# Design review of a minibinder against a Bacillota 3'-5' exonuclease

The target is a 3'-5' exonuclease from Bacillota, possibly a single domain of it.

Target sequence: MDKMVLIDLETQDFSVKTGIFEVACLAVEDYEIVDRLYLGKEIPGYTGKKNYGFGFYNISRDQECIRKFQAFMQKYPYPMVAHNCSFDRKFLVYYQWLPEDYPAYCSISAIKKADSTLGSYALNNLVRHFGVAEEVEHTAMSDIENLYKLLKILKPQTWKLLGNHGRN

Starting binder sequence: ELSEYARAFEAMNLDDEQQRQLMEFLGILEEFNPAAGAEQRAALRQVNDPEEAQEFLDVFAEHMMEASRNDPDLARRWRRFHRDWR

Folding the sequences together gives this model.
């Protein structure tokens, strides 16, 4: 797949109601990054570690962020790709950042078909296994850059469109 | 038995450790709220694809947030499960 937008969200729980705290996007053409978008609003004076959405405002309904995201997706009208994509997709659709029928692919299923021998396809295991990082940082931009590197190494040849988009 | 959940585990992309963790959380929910636990176990049996898996998780997470409200150790275990998900 030669054109994709890689997307990663930072959230605080599986429930969509807990919200979106960071969004990172990479526009990729022929496995080269051609543009990127980062959306995150840091809480002033936060002194803890900024990961998993902590240290950031909830941007789920932030109209400036939604406009920037939608403009980026219009500039690069490619399928979305995310690691465990049904998760990220559910949040984006719930908060109306994307339409329900937007084309989406999961990198886990593509990577499994490219290399079926691993015991775990969690991003942290993959980055260590393929030597792209010692561990994930659990920040949106760092995680999506690592996913890009994995896909560039593996170049998966089989991609399954996520679900039946006409079903919910 | 774990075989009745095999399609759900595949749809959720769970490794062996994550499968064990999910089943442990289901057991804890059944003790906390037997009706909710039974409903969620039945829902898990019906998961066949990634979208259904995410809908299960969305509802299950709300139950786990309630179960852990006054149980800091459970809350930390649940957050770690979410943290390690992706």
């Amino acid at each position: 797949m030669d054109k994709m937008v890689l997307i990663d969200l930072e959230t605080q729980d599986f429930s969509v109601k807990t919200g979106i705290f960071e969004v990172a996007c990479l526009a990729v053409e022929d496995y080269e990054i051609v543009d990127r978008l980062y959306l995150g609003k840091e809480i002033p004076g936060y002194t803890g570690k900024k990961n998993y959405g902590f240290g950031f405002y909830n941007i789920s309904r932030d109209q400036e962020c939604i406009r920037k995201f939608q403009a980026f997706m219009q500039k690069y009208p490619y399928p979305m790709v995310a690691h465990n994509c049904s998760f990220d997709r559910k949040f984006l659709v719930y908060y109306q950042w994307l339409p329900e029928d937007y084309p989406a692919y999961c990198s886990i299923s593509a990577i499994k078909k490219a290399d079926s021998t691993l015991g775990s396809y969690a991003l942290n295991n993959l980055v260590r296994h393929f030597g792209v990082a010692e561990e994930v940082e659990h920040t949106a931009m760092s995680d999506i850059e690592n996913l890009y590197k994995l896909l560039k190494i593996l170049k998966p040849q089989t991609w399954k469109l996520l679900g039946n988009h006409g079903r919910n | 038995e774990l075989s009745e959940y095999a399609r759900a585990f595949e749809a959720m992309n769970l490794d062996d450790e994550q499968q064990r963790q999910l089943m442990e959380f289901l057991g804890i929910l059944e003790e906390f709220n037997p009706a909710a636990g039974a409903e969620q176990r039945a829902a898990l049996r019906q998961v066949n694809d990634p979208e259904e898996a995410q809908e299960f998780l969305d509802v299950f997470a709300e139950h786990m947030m309630e179960a852990s409200r006054n149980d800091p150790d459970l809350a930390r275990r649940w957050r770690r499960f979410h943290r390690d998900w992706r």

All structures and binding outcomes here are computed predictions, not measurements.

Trial 1. With binder Glu55 to Gln, Leu57 to Pro, Asp84 to Tyr and Arg86 to Met, the modelled complex seems far more loosely bound, with no reliable pose. In the starting design, Arg86 forms salt bridges with the target's Asp8, Glu10 and Asp88, which neutral methionine cannot make. Proline may also distort the helix where Leu57 rests against the target's Phe14. The start remains the working design.

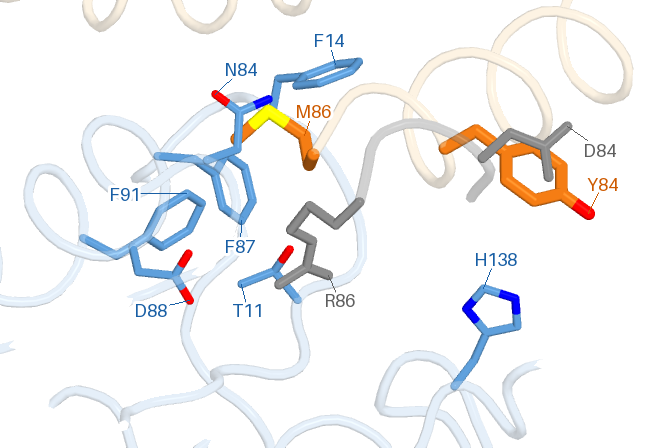
Arg86 to Met and Asp84 to Tyr, overlaid on the earlier pose near target Phe14, Asn84, Phe87 and Asp88, with old side chains gray, new ones orange and target residues blue. Dashes in these pictures mark polar contacts in a single prediction; the text follows the consensus of the predictions, so the two can differ.

Trial 2. Next to the working design, the variant with Asp49 to Trp, Asp58 to Val, Trp78 to Lys and Asp84 to Val is predicted to bind far worse. It cannot be placed with confidence. Trp78 normally hydrogen-bonds to the target's Asp13 and lies against its Phe14, so losing that ring is a plausible cause. Valine also cannot keep Asp58's hydrogen bond to the backbone of target Val16.

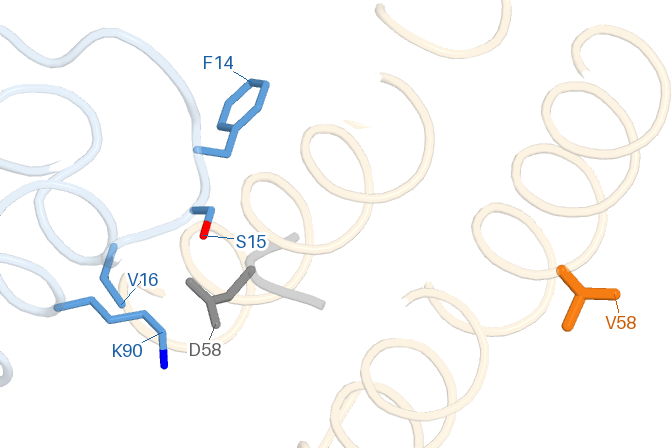
Asp58 to Val, overlaid on the earlier pose near target Phe14, Ser15, Val16 and Lys90.

Trial 3. With Asn48 to Arg, Glu51 to Asp, Gln54 to Met and Asp58 to Gly, predicted affinity rises. Where Glu51 only grazed the target, the shorter Asp51 hydrogen-bonds to its Ser86 and forms a salt bridge with its Arg89. Met54 covers target Ser86 and Phe87 as glutamine did, with a greasier side chain that may suit the ring. Gly58 gives up the bond to target Val16, and Arg48 has no lasting contact. The credit cannot be divided, and all four enter the working design.

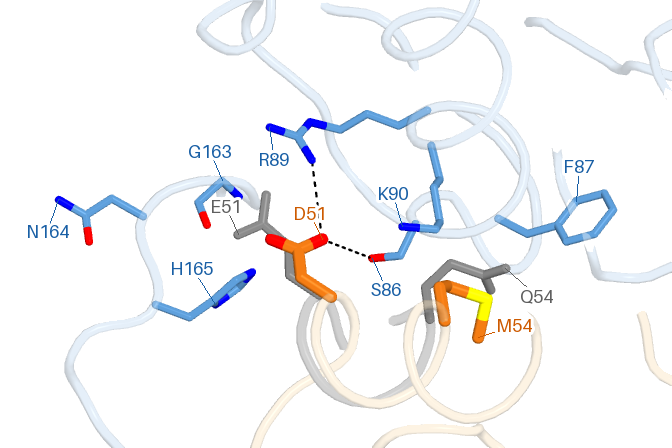
Gln54 to Met and Glu51 to Asp, with target Ser86, Phe87, Arg89 and Lys90.

Trial 4. With Gln46 to Asp, the binder is expected to bind about as tightly. Neither side chain holds a steady contact with the target from this spot in the third helix, which probably explains the indifference. Gln46 stays.

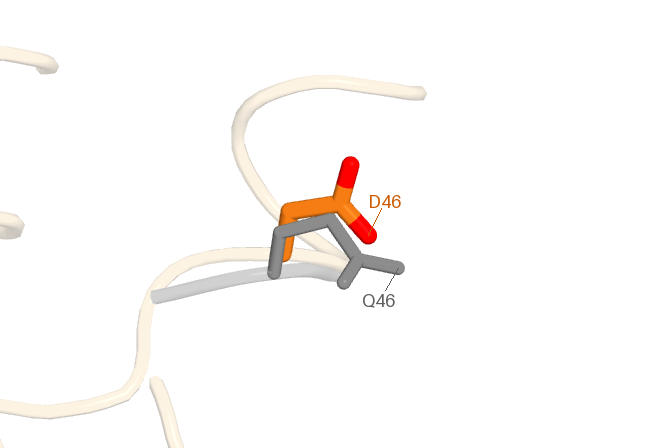
Gln46 to Asp, with no target residue close enough to draw.

Trial 5. The variant with Met54 to Gln, Glu55 to Arg, Phe81 to Gln and Arg86 to Tyr loses much of its predicted affinity. No dependable pose emerges. Arg55 puts a positive charge where Glu55 pairs with the target's Lys90, and Gln81 removes a ring from beside its Phe14. Arg86's charge is gone again too, so several causes are possible.

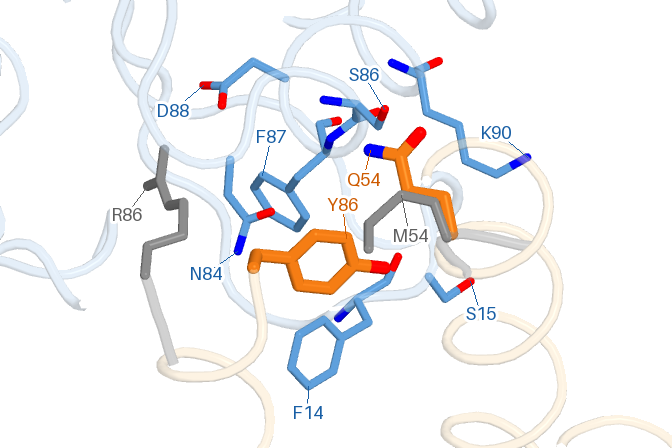
Arg86 to Tyr and Met54 to Gln, overlaid on the earlier pose near target Ser86, Phe87, Asp88 and Lys90.

Trial 6. With Met54 to Lys, Ala61 to Asn, His82 to Glu and Arg83 to Glu, the predicted complex seems much looser, and its pose is uncertain. In the working design, His82 hydrogen-bonds to target Thr11 and lies along Gln12 to Phe14 in the same loop, while Arg83 leans on target Tyr52. Two new negative charges near the target's acidic residues may be repelled, and Lys54 probably suits target Phe87 less than methionine does.

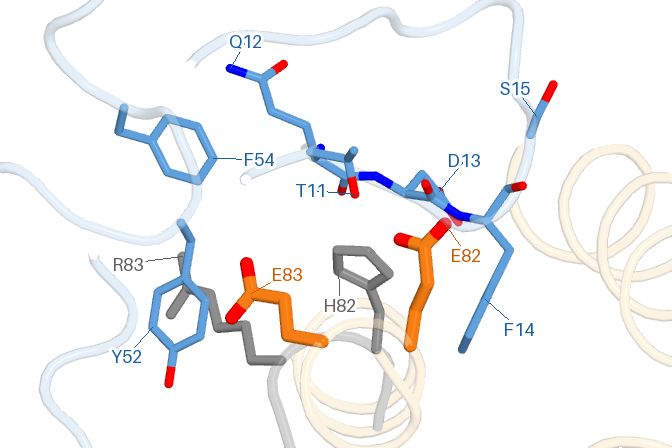
His82 to Glu and Arg83 to Glu, overlaid on the earlier pose near target Thr11, Asp13, Phe14 and Tyr52.

Trial 7. Against the working design, the variant with Arg48 to Lys, Pro50 to Met, Glu62 to Gly and Met65 to Leu is modelled as binding far worse. Met50 gains packing on the target's Ser86, and positions 48 and 65 have little contact to lose. The likeliest cost is Gly62, which gives up both a hydrogen bond to target Ser15 and a salt bridge with target Lys17.

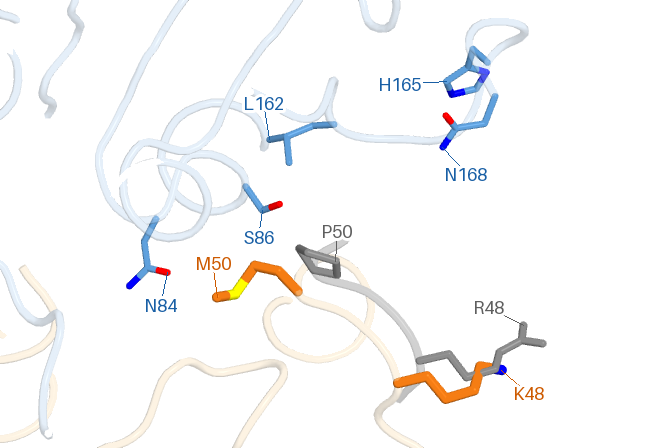
Pro50 to Met and Arg48 to Lys, with target Asn84, Ser86, Leu162 and His165.

Trial 8. With Asp51 to Glu, Glu55 to Asp, Ala61 to Gln and Arg83 to Ala, computed affinity falls sharply. Asp55 still pairs with the target's Lys90, and Ala83 still touches its Tyr52. Glu51, however, loses the bonds to target Ser86 and Arg89, suggesting that length matters as well as charge. Gln61 reaches target Asp13, while neighbouring binder Glu62 loses its bonds to target Ser15 and Lys17.

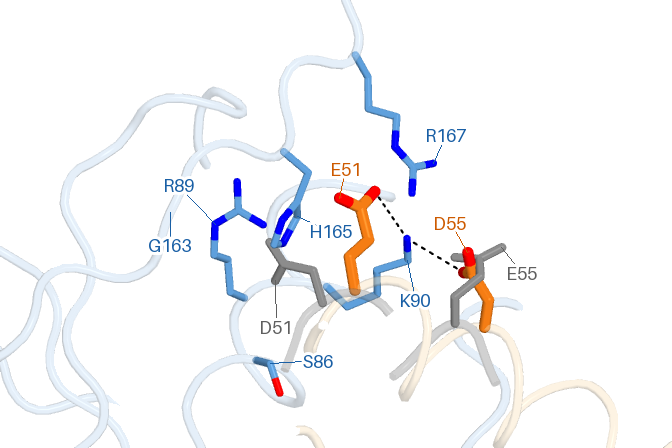
Asp51 to Glu and Glu55 to Asp, with target Ser86, Arg89, Lys90 and Arg167.

Trial 9. With Trp85 to Phe, the binder is expected to bind more tightly. Both rings, near the end of the last helix, sit against the target's Phe14, Asn84 and Phe87. Phe85 adds a backbone hydrogen bond to that Asn84, and binder Arg83 now packs against target His138, although binder Asp51 loses its bond to target Ser86. The smaller ring may let the helix seat better. Phe85 joins the working design.

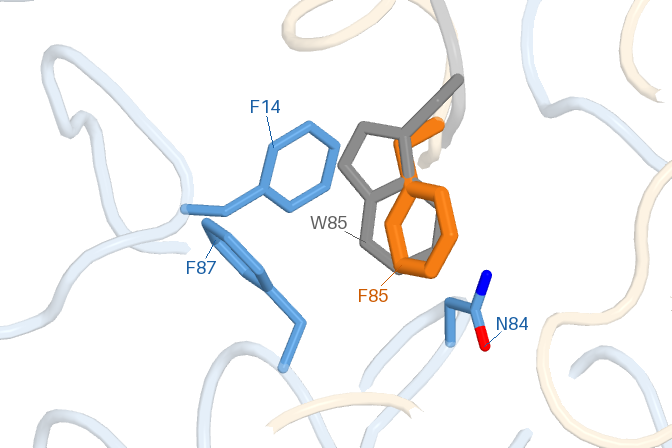
Trp85 to Phe, with target Phe14, Asn84 and Phe87.

Trial 10. The variant with Met12 to Val, Asn13 to Asp, Glu62 to Thr and Arg80 to Gln shows a large loss of predicted affinity. The backbone of Met12 and the loop residue Asn13 both hydrogen-bond to the target's Asn84. Both bonds disappear, and Asp13 pairs with target Lys112 instead. Thr62 also loses the bonds to target Ser15 and Lys17, so either region could be responsible. Position 80 has no steady contact either way.

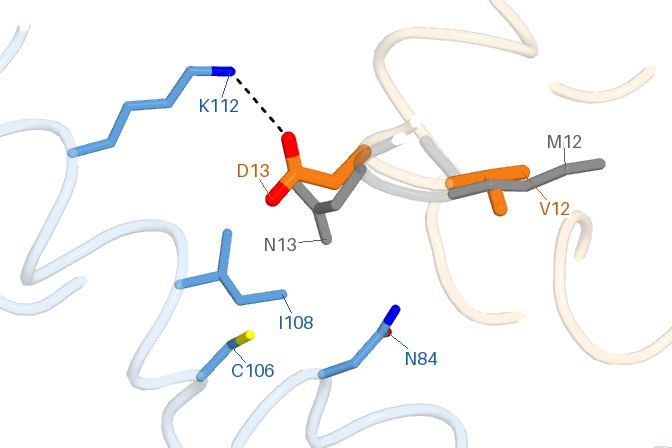
Asn13 to Asp and Met12 to Val, with target Asn84, Cys106, Ile108 and Lys112.

Trial 11. With Asn13 to Glu, Pro50 to Ala, Met65 to His and Arg83 to Lys, the modelled complex seems more loosely bound. Glu13 packs against the target's Asn84, Cys106 and Ile108 but lacks asparagine's hydrogen bond. Ala50 leaves target His165, and His65 has no steady contact. Lys83 gains a salt bridge with target Glu10 but drops the hydrogen bond to target Tyr52 and the packing on target His138. Binder Glu62 again loses both its bonds, so the cost may be spread widely.

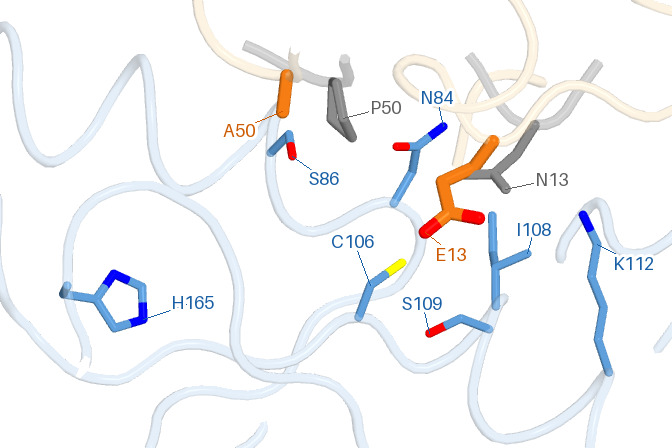
Asn13 to Glu and Pro50 to Ala, with target Asn84, Ser86, Ile108 and His165.

Trial 12. Compared with the working design, the Phe85 to Lys variant is predicted to bind far worse. Lysine keeps contact with the target's Phe14 but leaves its Asn84 and Phe87, and binder Met12 and Asn13 also lose hold of that Asn84. A flexible, charged chain seems a poor substitute for a ring in this largely aromatic site.

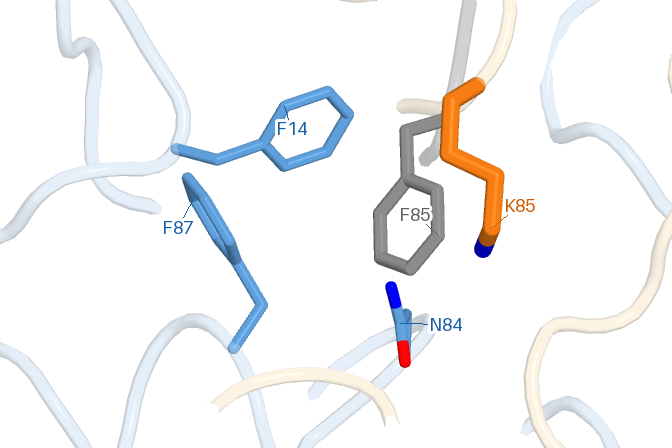
Phe85 to Lys, with target Phe14, Asn84 and Phe87.

Trial 13. With Phe85 to Met, predicted affinity falls steeply. Like lysine, methionine packs only on the target's Phe14, and the same hydrogen bonds to its Asn84 vanish. Because methionine is uncharged and hydrophobic, the site appears to need the flat shape of a ring.

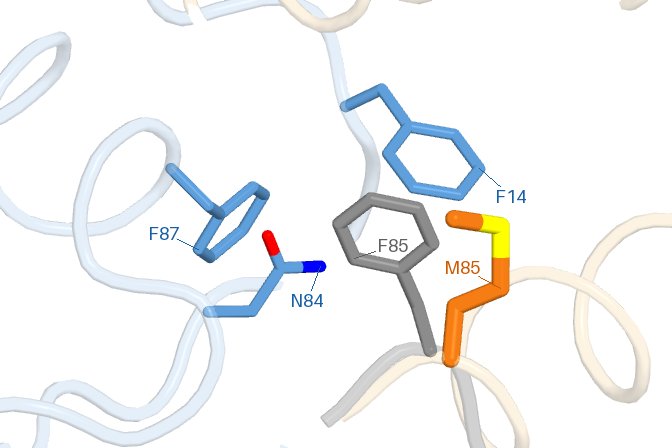
Phe85 to Met, with target Phe14, Asn84 and Phe87.

Trial 14. With Asn13 to Glu alone, the binder is expected to bind far less tightly. Glu13 stays against the target's Ile108 and gains a salt bridge with its Lys112, but leaves its Asn84, and binder Phe85 loses its backbone bond there too. All three variants with an acid here lack the hydrogen bond from position 13 to target Asn84, which suggests the neutral amide matters. The contacts do not fully explain the milder drop in trial 11.

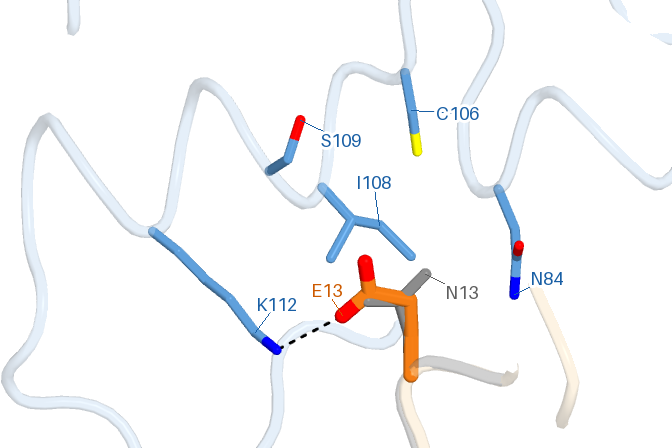
Asn13 to Glu, with target Asn84, Ile108 and Lys112.

Trial 15. The Ala61 to Leu variant loses a great deal of predicted affinity. From the fourth helix, alanine fits against the target's Phe14, whereas leucine meets its Asp13 and Ser15. Binder Glu62 loses its hydrogen bond to target Ser15, and more distant contacts with target Tyr52 and His165 are disturbed. The added bulk probably shifts the helix out of place.

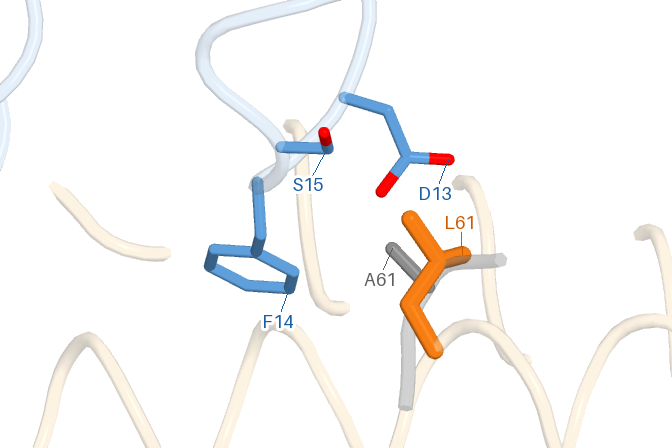
Ala61 to Leu, with target Asp13, Phe14 and Ser15.

Trial 16. With Pro50 to Lys, Ala61 to Val, Glu62 to Ser and Arg80 to Lys, the computed complex seems far more loosely bound. Lys50 trades the target's His165 for its Ser86 and Leu162, while Lys80 stays clear of the interface. Val61 meets target Asp13 instead of Phe14, and Ser62 holds neither target Ser15 nor Lys17. Both changes echo earlier losses, though neither is isolated here.

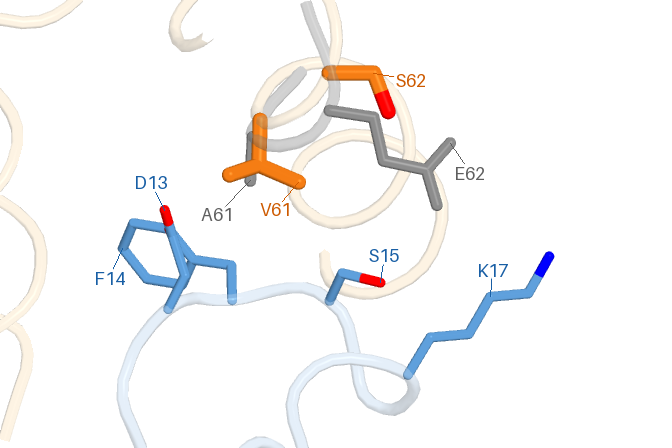
Ala61 to Val and Glu62 to Ser, with target Asp13, Phe14, Ser15 and Lys17.

The best design overall comes from trial 9, carrying Arg48, Asp51, Met54, Gly58 and Phe85. It is predicted to bind far better than the start, with a confidently modelled interface.

Final binder sequence: ELSEYARAFEAMNLDDEQQRQLMEFLGILEEFNPAAGAEQRAALRQVRDPDEAMEFLGVFAEHMMEASRNDPDLARRWRRFHRDFR

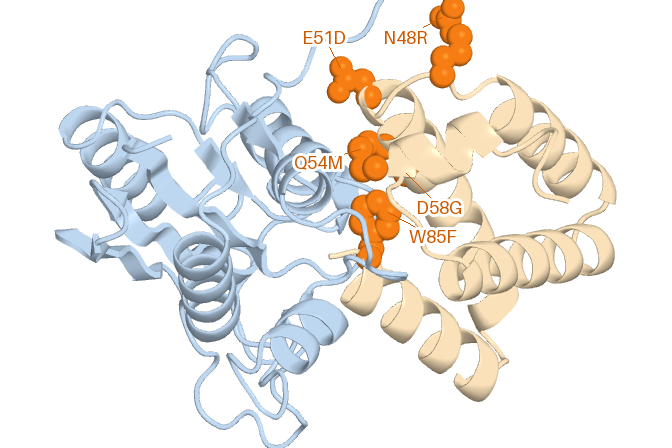
The final complex, with the target pale blue, the binder pale orange and side chains that differ from the start as orange spheres.

The predictions favor a binder that surrounds the target's Phe14 with Leu57, Ala61, Trp78, Phe81, His82 and Phe85. Single replacements give the firmest guidance: an aromatic ring at 85, preferably phenylalanine, a small side chain at 61, and asparagine at 13 to hydrogen-bond with target Asn84.

Support for the other positions comes only from contacts and grouped replacements. The models favor binder Arg86 against target Asp8 and Asp88, Met54 on target Phe87, and Arg83 against target Tyr52 and His138. They also favor acids facing the target's basic residues: Asp51 for Arg89, Glu55 for Lys90 and Glu62 for Lys17. They argue against flexible chains at 85, bulk at 61, short neutral residues at 62, and an acid at 13, even one that gains a salt bridge.